Scientist: How does a small protein grip a surface where hydrophobic side chains lie between acidic helical residues and a polar, glycine-containing loop? That is the problem at this site on the pyridoxamine 5'-phosphate oxidase putative domain-containing protein from Actinomycetota.

The target sequence is: MSVPVDLKDLICTIQDFGLVTYLISSGLSGHPHVTHSKFEIIERSLVFNIGKKSTKNIEQNPNCSLLWPPNKSGGYNLIVDGIMEKFEDDAGQWKFHSNSAILHRTAELSSPGAAGNCVPDCKPV

The starting minibinder, 63 residues long, is: MSEDEMRERFLAYARRRIVRGNGNAPAALWHALKAGVPDVRVDDPELRREVEEVRAFFRRRRQ

Predicted complex (target, then binder):
Amino acid sequence: MSVPVDLKDLICTIQDFGLVTYLISSGLSGHPHVTHSKFEIIERSLVFNIGKKSTKNIEQNPNCSLLWPPNKSGGYNLIVDGIMEKFEDDAGQWKFHSNSAILHRTAELSSPGAAGNCVPDCKPV
Amino acid sequence: MSEDEMRERFLAYARRRIVRGNGNAPAALWHALKAGVPDVRVDDPELRREVEEVRAFFRRRRQ
Repeated sequence: MSVPVDLKDLICTIQDFGLVTYLISSGLSGHPHVTHSKFEIIERSLVFNIGKKSTKNIEQNPNCSLLWPPNKSGGYNLIVDGIMEKFEDDAGQWKFHSNSAILHRTAELSSPGAAGNCVPDCKPV
Repeated sequence: MSEDEMRERFLAYARRRIVRGNGNAPAALWHALKAGVPDVRVDDPELRREVEEVRAFFRRRRQ
């Protein structure tokens, strides 16, 4: 189940999820590298301090994804795709520019014995 | 009332009622309600009322 997030509302949404996220980069090899990264919000941008392996990937391929898991089982993940660019020539700092954002949760299967017979109160309003 | 005003009201209210880290992010609830997701779950009875206000707001705009 995916719900689009309007980019104008993205910073507000990120603040509700928190200032730590999973940063996913891949470089030219295409093999994903995942780190749990803190960032700061500076003038409506996400600014990361990034380690050596993620930096190598980003220099080869600036496309990254960010993942915030839900705070509670059955809640929404926030997934943001975008690109990294160097922040003011300073070593190790990168600015993430968001291109798209969604909320995603795993669709729950009907409880055992309720397949194809789910009561509306369990699903829709 | 504008959609932006409804959003600000809902988020201010939801943020006071939801302990962060124990539930859905308030902005996640807003996006789900705006998209018309039917199974938005809310543990707090007063927040559930506010959820219905947001649903009514979007229903009126469809008419």

Colleague: The structures and outcomes here all come from computational prediction, with no experimental measurement behind them. Every replacement is in the binder, and each mutant is compared with the parent, the best design so far.

Scientist: Loop residue Gly23 only grazes target Asn71 and Lys72. What does Gly23 to His do?

Colleague: It is predicted to strengthen binding greatly, and this mutant becomes the parent. His23 rests against target Lys72, and the backbones of binder residues 22 and 23 hydrogen-bond to target Asn71. The added side chain probably helps the two loops settle together.

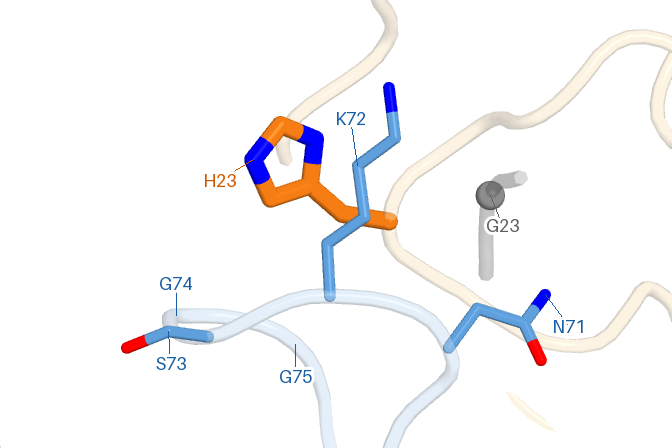
Gly23 to His beside target Asn71 through Gly75, with the old residue gray, the new one orange and the target blue. Each close-up shows one of several predicted models, with close polar atoms joined by dashes; only those that persist from model to model count as bonds in the text.

Scientist: Ala27, in helix 2, contacts target Thr13 and Asp16, with a backbone hydrogen bond to the latter. What about Ala27 to Ser together with His23 to Gly?

Colleague: Computed binding goes down sharply, and the parent stays. No reliable bound arrangement emerges. Losing the histidine plausibly contributes, so serine's own effect is unclear.

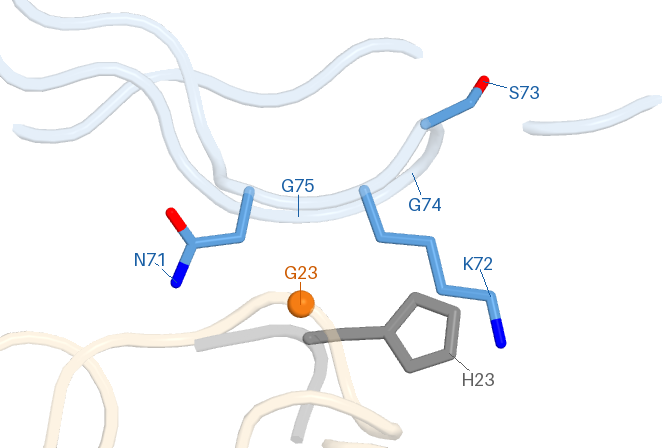
His23 to Gly beside target Asn71 through Gly75.

Scientist: Loop residue Ala25 lies against target Asp16 and Phe17. How does Ala25 to Pro fare?

Colleague: The mutant is predicted to bind much more tightly and is the new parent. Pro25 touches the same residues, while binder His23 gains contact with target Gly74 and loses its backbone bond to Asn71. Proline restricts the backbone, which may preshape the entrance to helix 2.

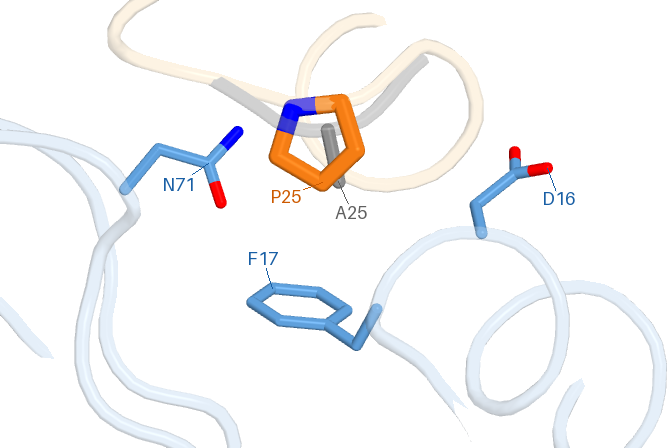
Ala25 to Pro with target Asp16, Phe17 and Asn71.

Scientist: Arg15 in helix 1 forms a salt bridge with target Asp16, which Pro26 in helix 2 also touches. What happens with Arg15 to Glu plus Pro26 to Leu?

Colleague: The pair is predicted to be severely damaging and is dropped. The binder cannot be placed with confidence. Glutamate could repel target Asp16, and leucine could disturb the start of the helix, but these effects cannot be separated.

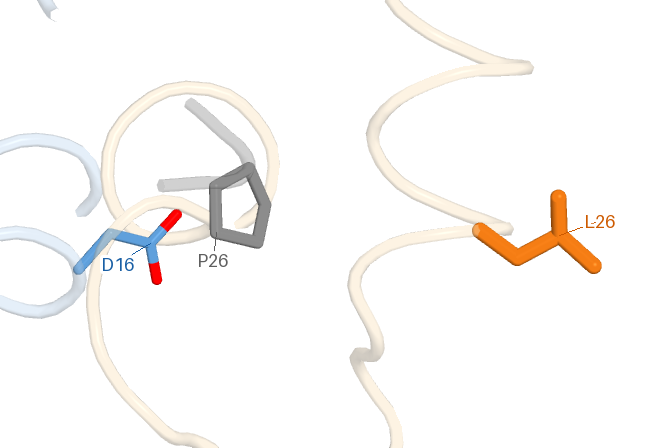
Pro26 to Leu near target Asp16, with the mutant laid onto the parent's pose.

Scientist: Loop residue Ile18 has no persistent target contact. What follows from Ile18 to Gly?

Colleague: It is predicted to weaken binding, so the parent stands. Glycine makes no lasting contact either, but binder Asn22 and His23 lose hydrogen bonds to target Asn71 and Ser73, respectively. In this parent, the replacement may shift the loop.

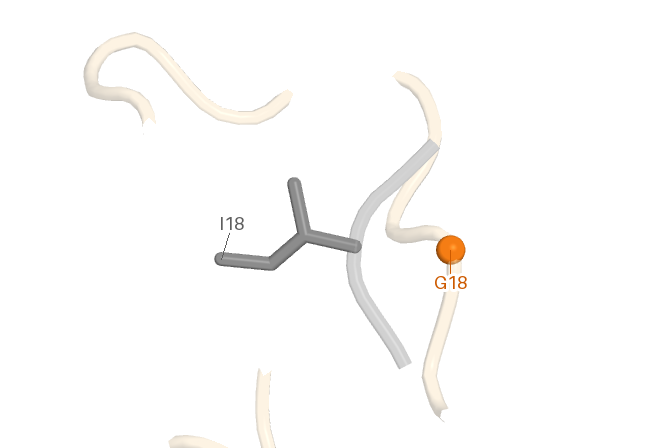
Ile18 to Gly, with no target residue close enough to draw.

Scientist: In the binder's loops, Val19 has no steady partner, while Arg41 pairs with target Glu108. What about Val19 to Ile with Arg41 to Ile?

Colleague: They are predicted to be tolerated, with about the same binding, and are not kept. Ile41 meets target Gly74, and the backbone of binder Asp39 bonds to target Arg105, perhaps offsetting the lost salt bridge.

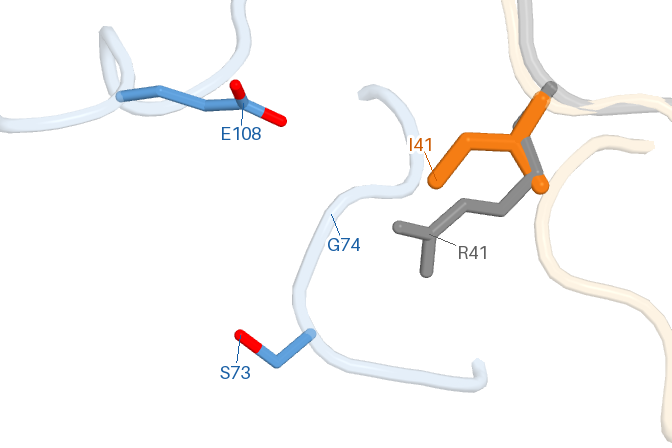
Arg41 to Ile with target Ser73, Gly74 and Glu108.

Scientist: His23 now touches target Lys72 and Gly74 and hydrogen-bonds to the Ser73 backbone. What does His23 to Gly do alone?

Colleague: Computed binding goes down steeply, so histidine stays. Glycine merely brushes the target loop, suggesting that a side chain here still matters with Pro25 in place.

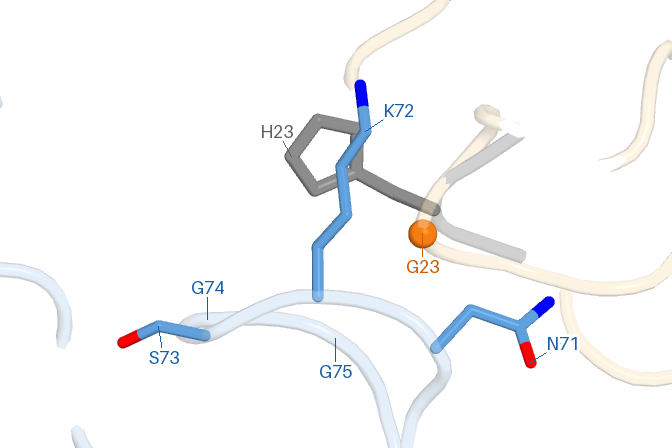
His23 to Gly alongside target Asn71 through Gly75.

Scientist: And Arg41 to Ile alone, at the salt bridge to target Glu108?

Colleague: Computed binding is essentially unchanged, and the parent remains. The contact with target Gly74 and the bond from binder Asp39 to target Arg105 appear again. The salt bridge looks replaceable, and Val19 to Ile apparently adds little in the paired mutant.

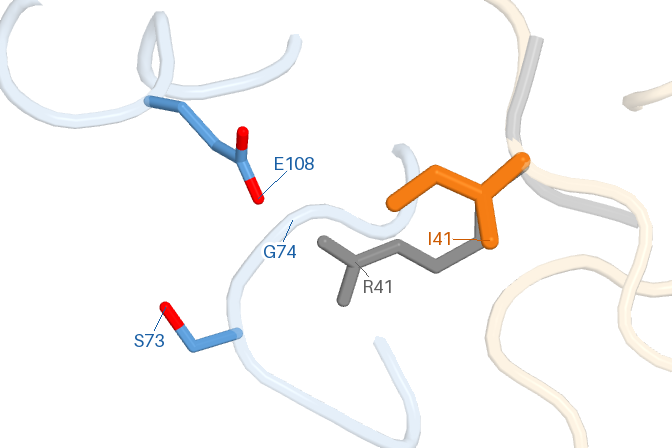
Arg41 to Ile near target Ser73, Gly74 and Glu108.

Scientist: His31 in helix 2 sits against target Val5, Asp9 and Leu103 and hydrogen-bonds to Thr13. How does His31 to Asn compare?

Colleague: It is predicted to bind far more weakly and is set aside. Asn31 keeps target Val5 and Thr13 but loses Asp9 and Leu103. New contacts elsewhere, including a salt bridge from binder Lys34 to target Asp9, do not compensate. Asparagine is probably too short to span this patch.

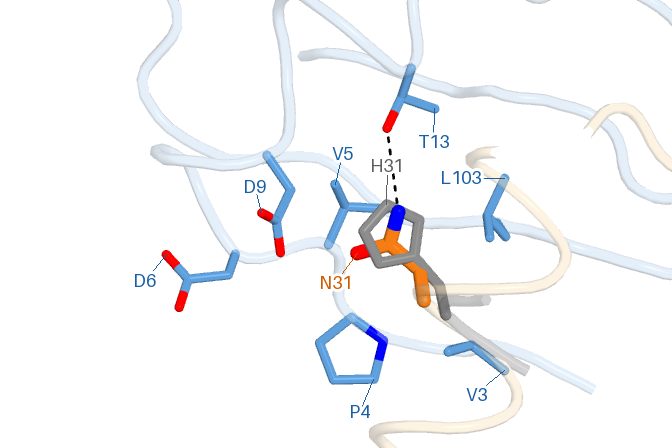
His31 to Asn among target residues including Val5, Asp9, Thr13 and Leu103.

Scientist: Its helix neighbor Ala32 touches target Tyr76. What about Ala32 to Asp?

Colleague: That is predicted to be highly damaging, so alanine stays. There is no trustworthy model of the complex, but a larger, charged group would likely crowd the aromatic ring and be costly to strip of water.

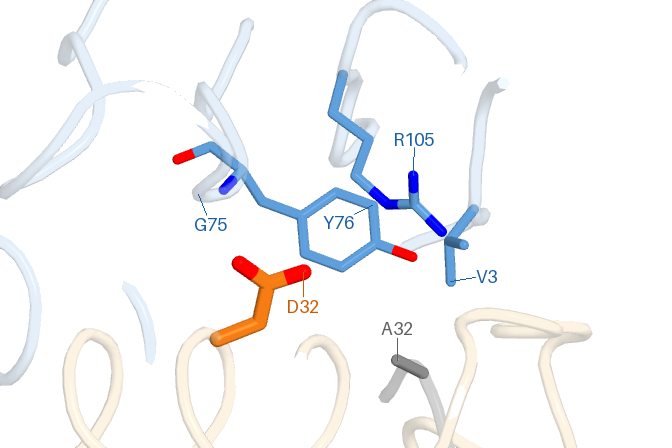
Ala32 to Asp, laid onto the parent's pose, with target Val3, Gly75, Tyr76 and Arg105.

Scientist: The backbone of loop residue Gly21 hydrogen-bonds to target Lys72. What if Gly21 to Arg accompanies Val19 to Ile, at that position without a steady partner?

Colleague: Computed binding goes down, and the pair is not adopted. The bond to target Lys72 survives, and binder Asp39 gains one to target Arg105, so contacts do not explain the decline. Since Ile19 appears harmless elsewhere, Arg21 is the likelier cause in this loop, though it is not isolated.

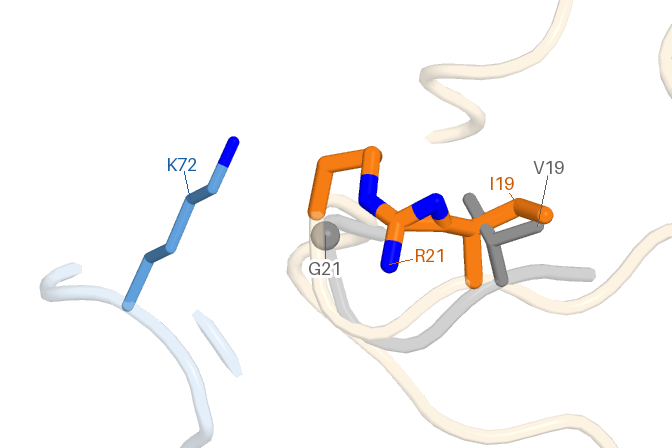
Gly21 to Arg and Val19 to Ile with target Lys72.

Scientist: Lys34 in helix 2 makes a salt bridge with target Asp6. What comes of Lys34 to Ile?

Colleague: It is predicted to weaken binding, and lysine is retained. Ile34 finds no lasting partner, and binder His31 loses its bond to target Thr13. A close approach of like charges, binder Arg7 and target Lys8, also disappears, but the lost polar contacts seem to matter more.

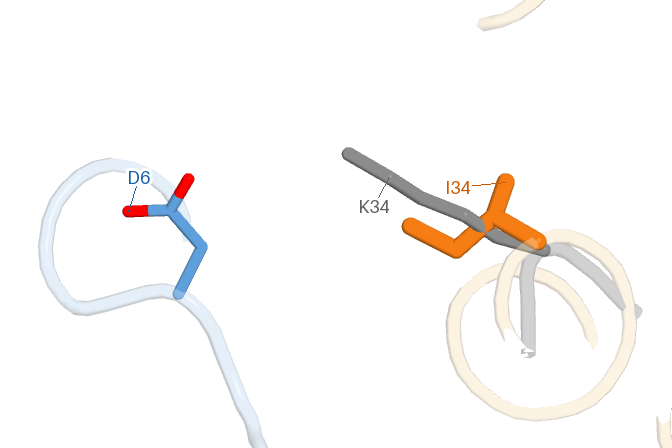
Lys34 to Ile with target Asp6.

Scientist: Pro25 rests on target Asp16 and Phe17. What does Pro25 to Ser do?

Colleague: The mutant is predicted to bind much more weakly, so proline stays. No dependable placement is found. Serine is more flexible and more polar, so it may both loosen the turn and suit the phenyl ring poorly.

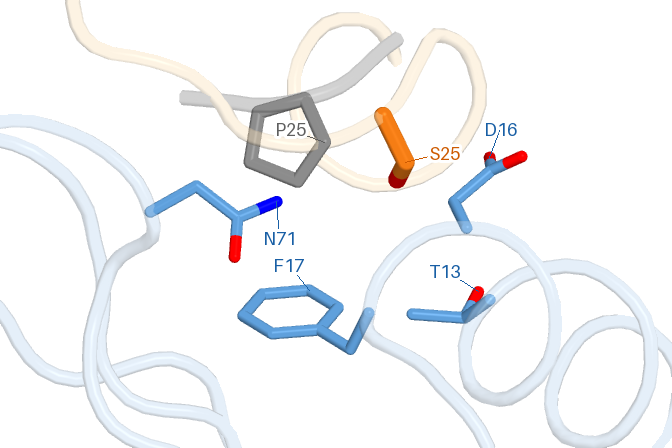
Pro25 to Ser with target Thr13, Asp16, Phe17 and Asn71.

Scientist: Loop residue Asn22 bonds through its backbone to target Asn71, and Lys34 pairs with target Asp6. What about Asn22 to Leu plus Lys34 to Ala?

Colleague: Together they are predicted to be damaging, and neither is kept. Leu22 preserves the backbone bond, while Ala34 loses the salt bridge. That echoes Lys34 to Ile, although leucine may share responsibility.

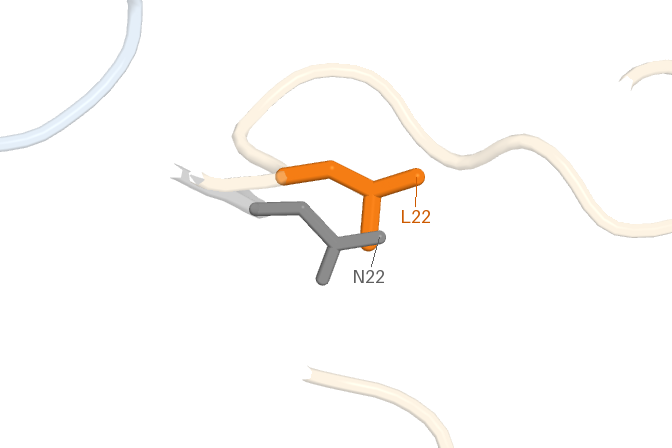
Asn22 to Leu, with no target residue near enough to draw.

Scientist: Pro26 leans on target Asp16 at the start of helix 2. How does Pro26 to Gly fare?

Colleague: Computed binding goes down, leaving the parent in place. Gly26 scarcely reaches target Asp16, and binder His23 loses its bond to the target Ser73 backbone. Proline probably supplies both contact surface and stiffness.

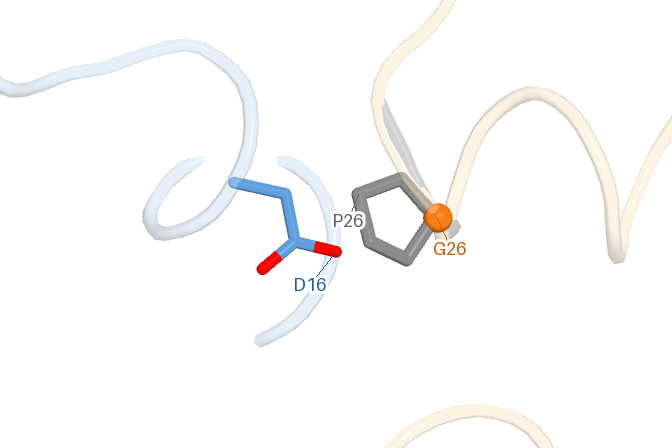
Pro26 to Gly with target Asp16.

Scientist: What about His23 to Gln, where the ring meets target Lys72 and Gly74 and bonds to the Ser73 backbone?

Colleague: It is predicted to weaken binding, though less than glycine does, and histidine remains. Gln23 keeps those contacts and adds target Gly75, so the contacts alone give no explanation. Perhaps a rigid ring costs less to hold in place than a flexible chain.

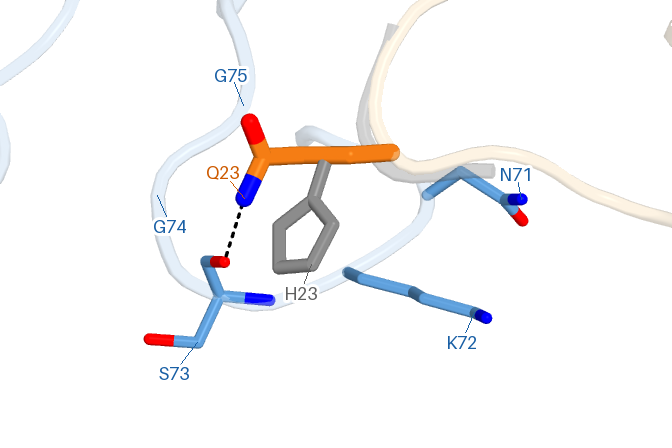
His23 to Gln beside target Asn71 through Gly75.

Scientist: And Gly21 to Gln, where the backbone bonds to target Lys72?

Colleague: This mutant is predicted to bind more weakly and is dropped. The bond persists, so the cause is not evident from contacts. The parent's loop may favor a backbone shape that glycine adopts more easily.

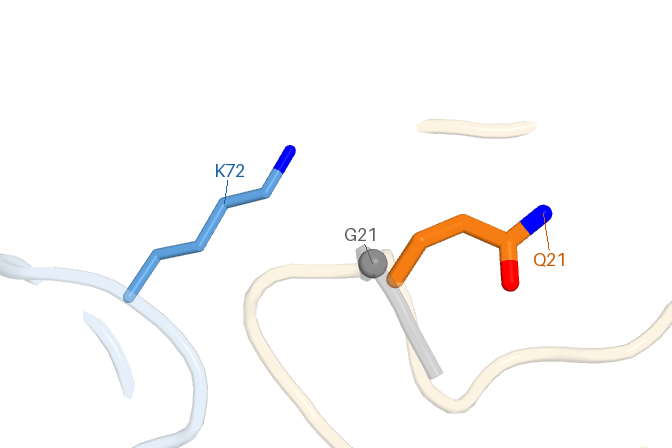
Gly21 to Gln with target Lys72.

Scientist: Ile18 lacks a steady partner, and Gly21 has that bond to target Lys72. What happens when Ile18 to Gly joins Gly21 to Arg?

Colleague: The combination is predicted to be advantageous and becomes the parent. Arg21 only skims target Asn71 and Lys72. However, binder Val19 now touches target Asp16 and makes a backbone bond to Asn71, while binder Arg20 bonds to the target Phe17 backbone. Each replacement appears earlier in a mutant with weaker predicted binding, so they seem to depend on each other. Moving the glycine may let the loop bend in a different place.

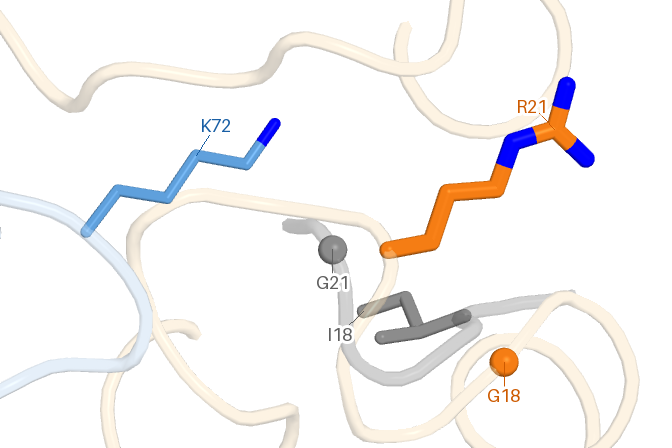
Gly21 to Arg and Ile18 to Gly with target Lys72.

Scientist: His31 still contacts target Val5, Asp9 and Leu103 and bonds to Thr13. What does His31 to Arg do?

Colleague: It is predicted to be tolerated, with no clear gain, so the parent stays. Arg31 lies against target Val3 and Leu103 and bonds to the Pro4 backbone, while binder Ala27 gains contact with target Cys12. Unlike asparagine, arginine still reaches target Leu103, suggesting that reach matters more than the particular hydrogen bond.

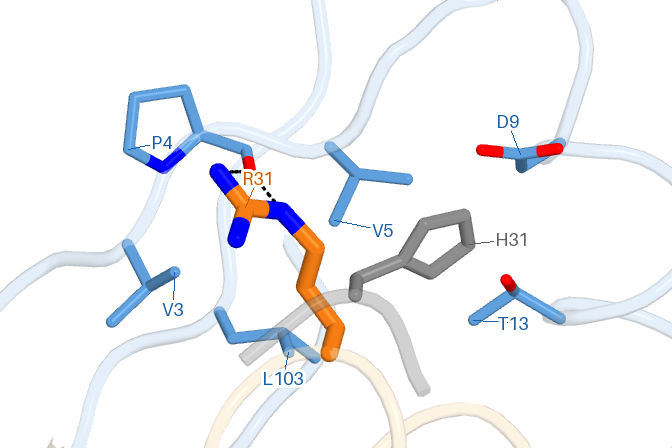
His31 to Arg among target Val3, Pro4, Val5, Asp9, Thr13 and Leu103.

Scientist: Which design comes out best overall?

Colleague: The one carrying Ile18 to Gly, Gly21 to Arg, Gly23 to His and Ala25 to Pro. It is predicted to bind much more tightly than the starting design, and its interface is modelled with confidence.

Its sequence is: MSEDEMRERFLAYARRRGVRRNHNPPAALWHALKAGVPDVRVDDPELRREVEEVRAFFRRRRQ

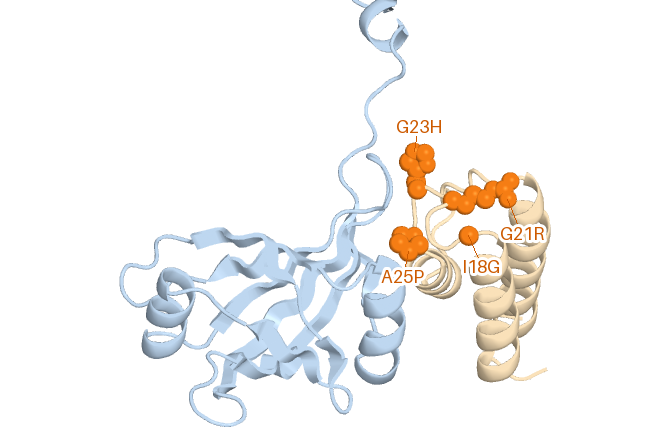
The whole final complex, with the target pale blue, the binder pale orange and side chains that differ from the start shown as orange spheres.

Scientist: What does this target want from a binder?

Colleague: The predictions favor a well-shaped loop leading into a closely fitting helix. In the binder, that means histidine at 23 against target Lys72 and Ser73, and prolines at 25 and 26 over the target's Asp16 and Phe17 region. Gly18 and Arg21 are favored as a pair, apparently because they help neighboring residues reach the target.

Along helix 2, the predictions favor a side chain at 31 that reaches target Leu103 and can hydrogen-bond, such as histidine or arginine, and a small nonpolar residue at 32 against target Tyr76. Lysine is preferred at 34, although its salt bridge is not a steady feature of the final model. Binder Ala27, Ala28 and Ala35 also line the interface, and Arg15 pairs with target Asp16, but none is tested alone. Position 41 accepts either arginine or isoleucine.

The predictions argue against glycine at 23 or 26, glutamine at 23, serine at 25, a short amide at 31 and an acid at 32. They also disfavor replacing Gly21 while the rest of its loop stays as it is.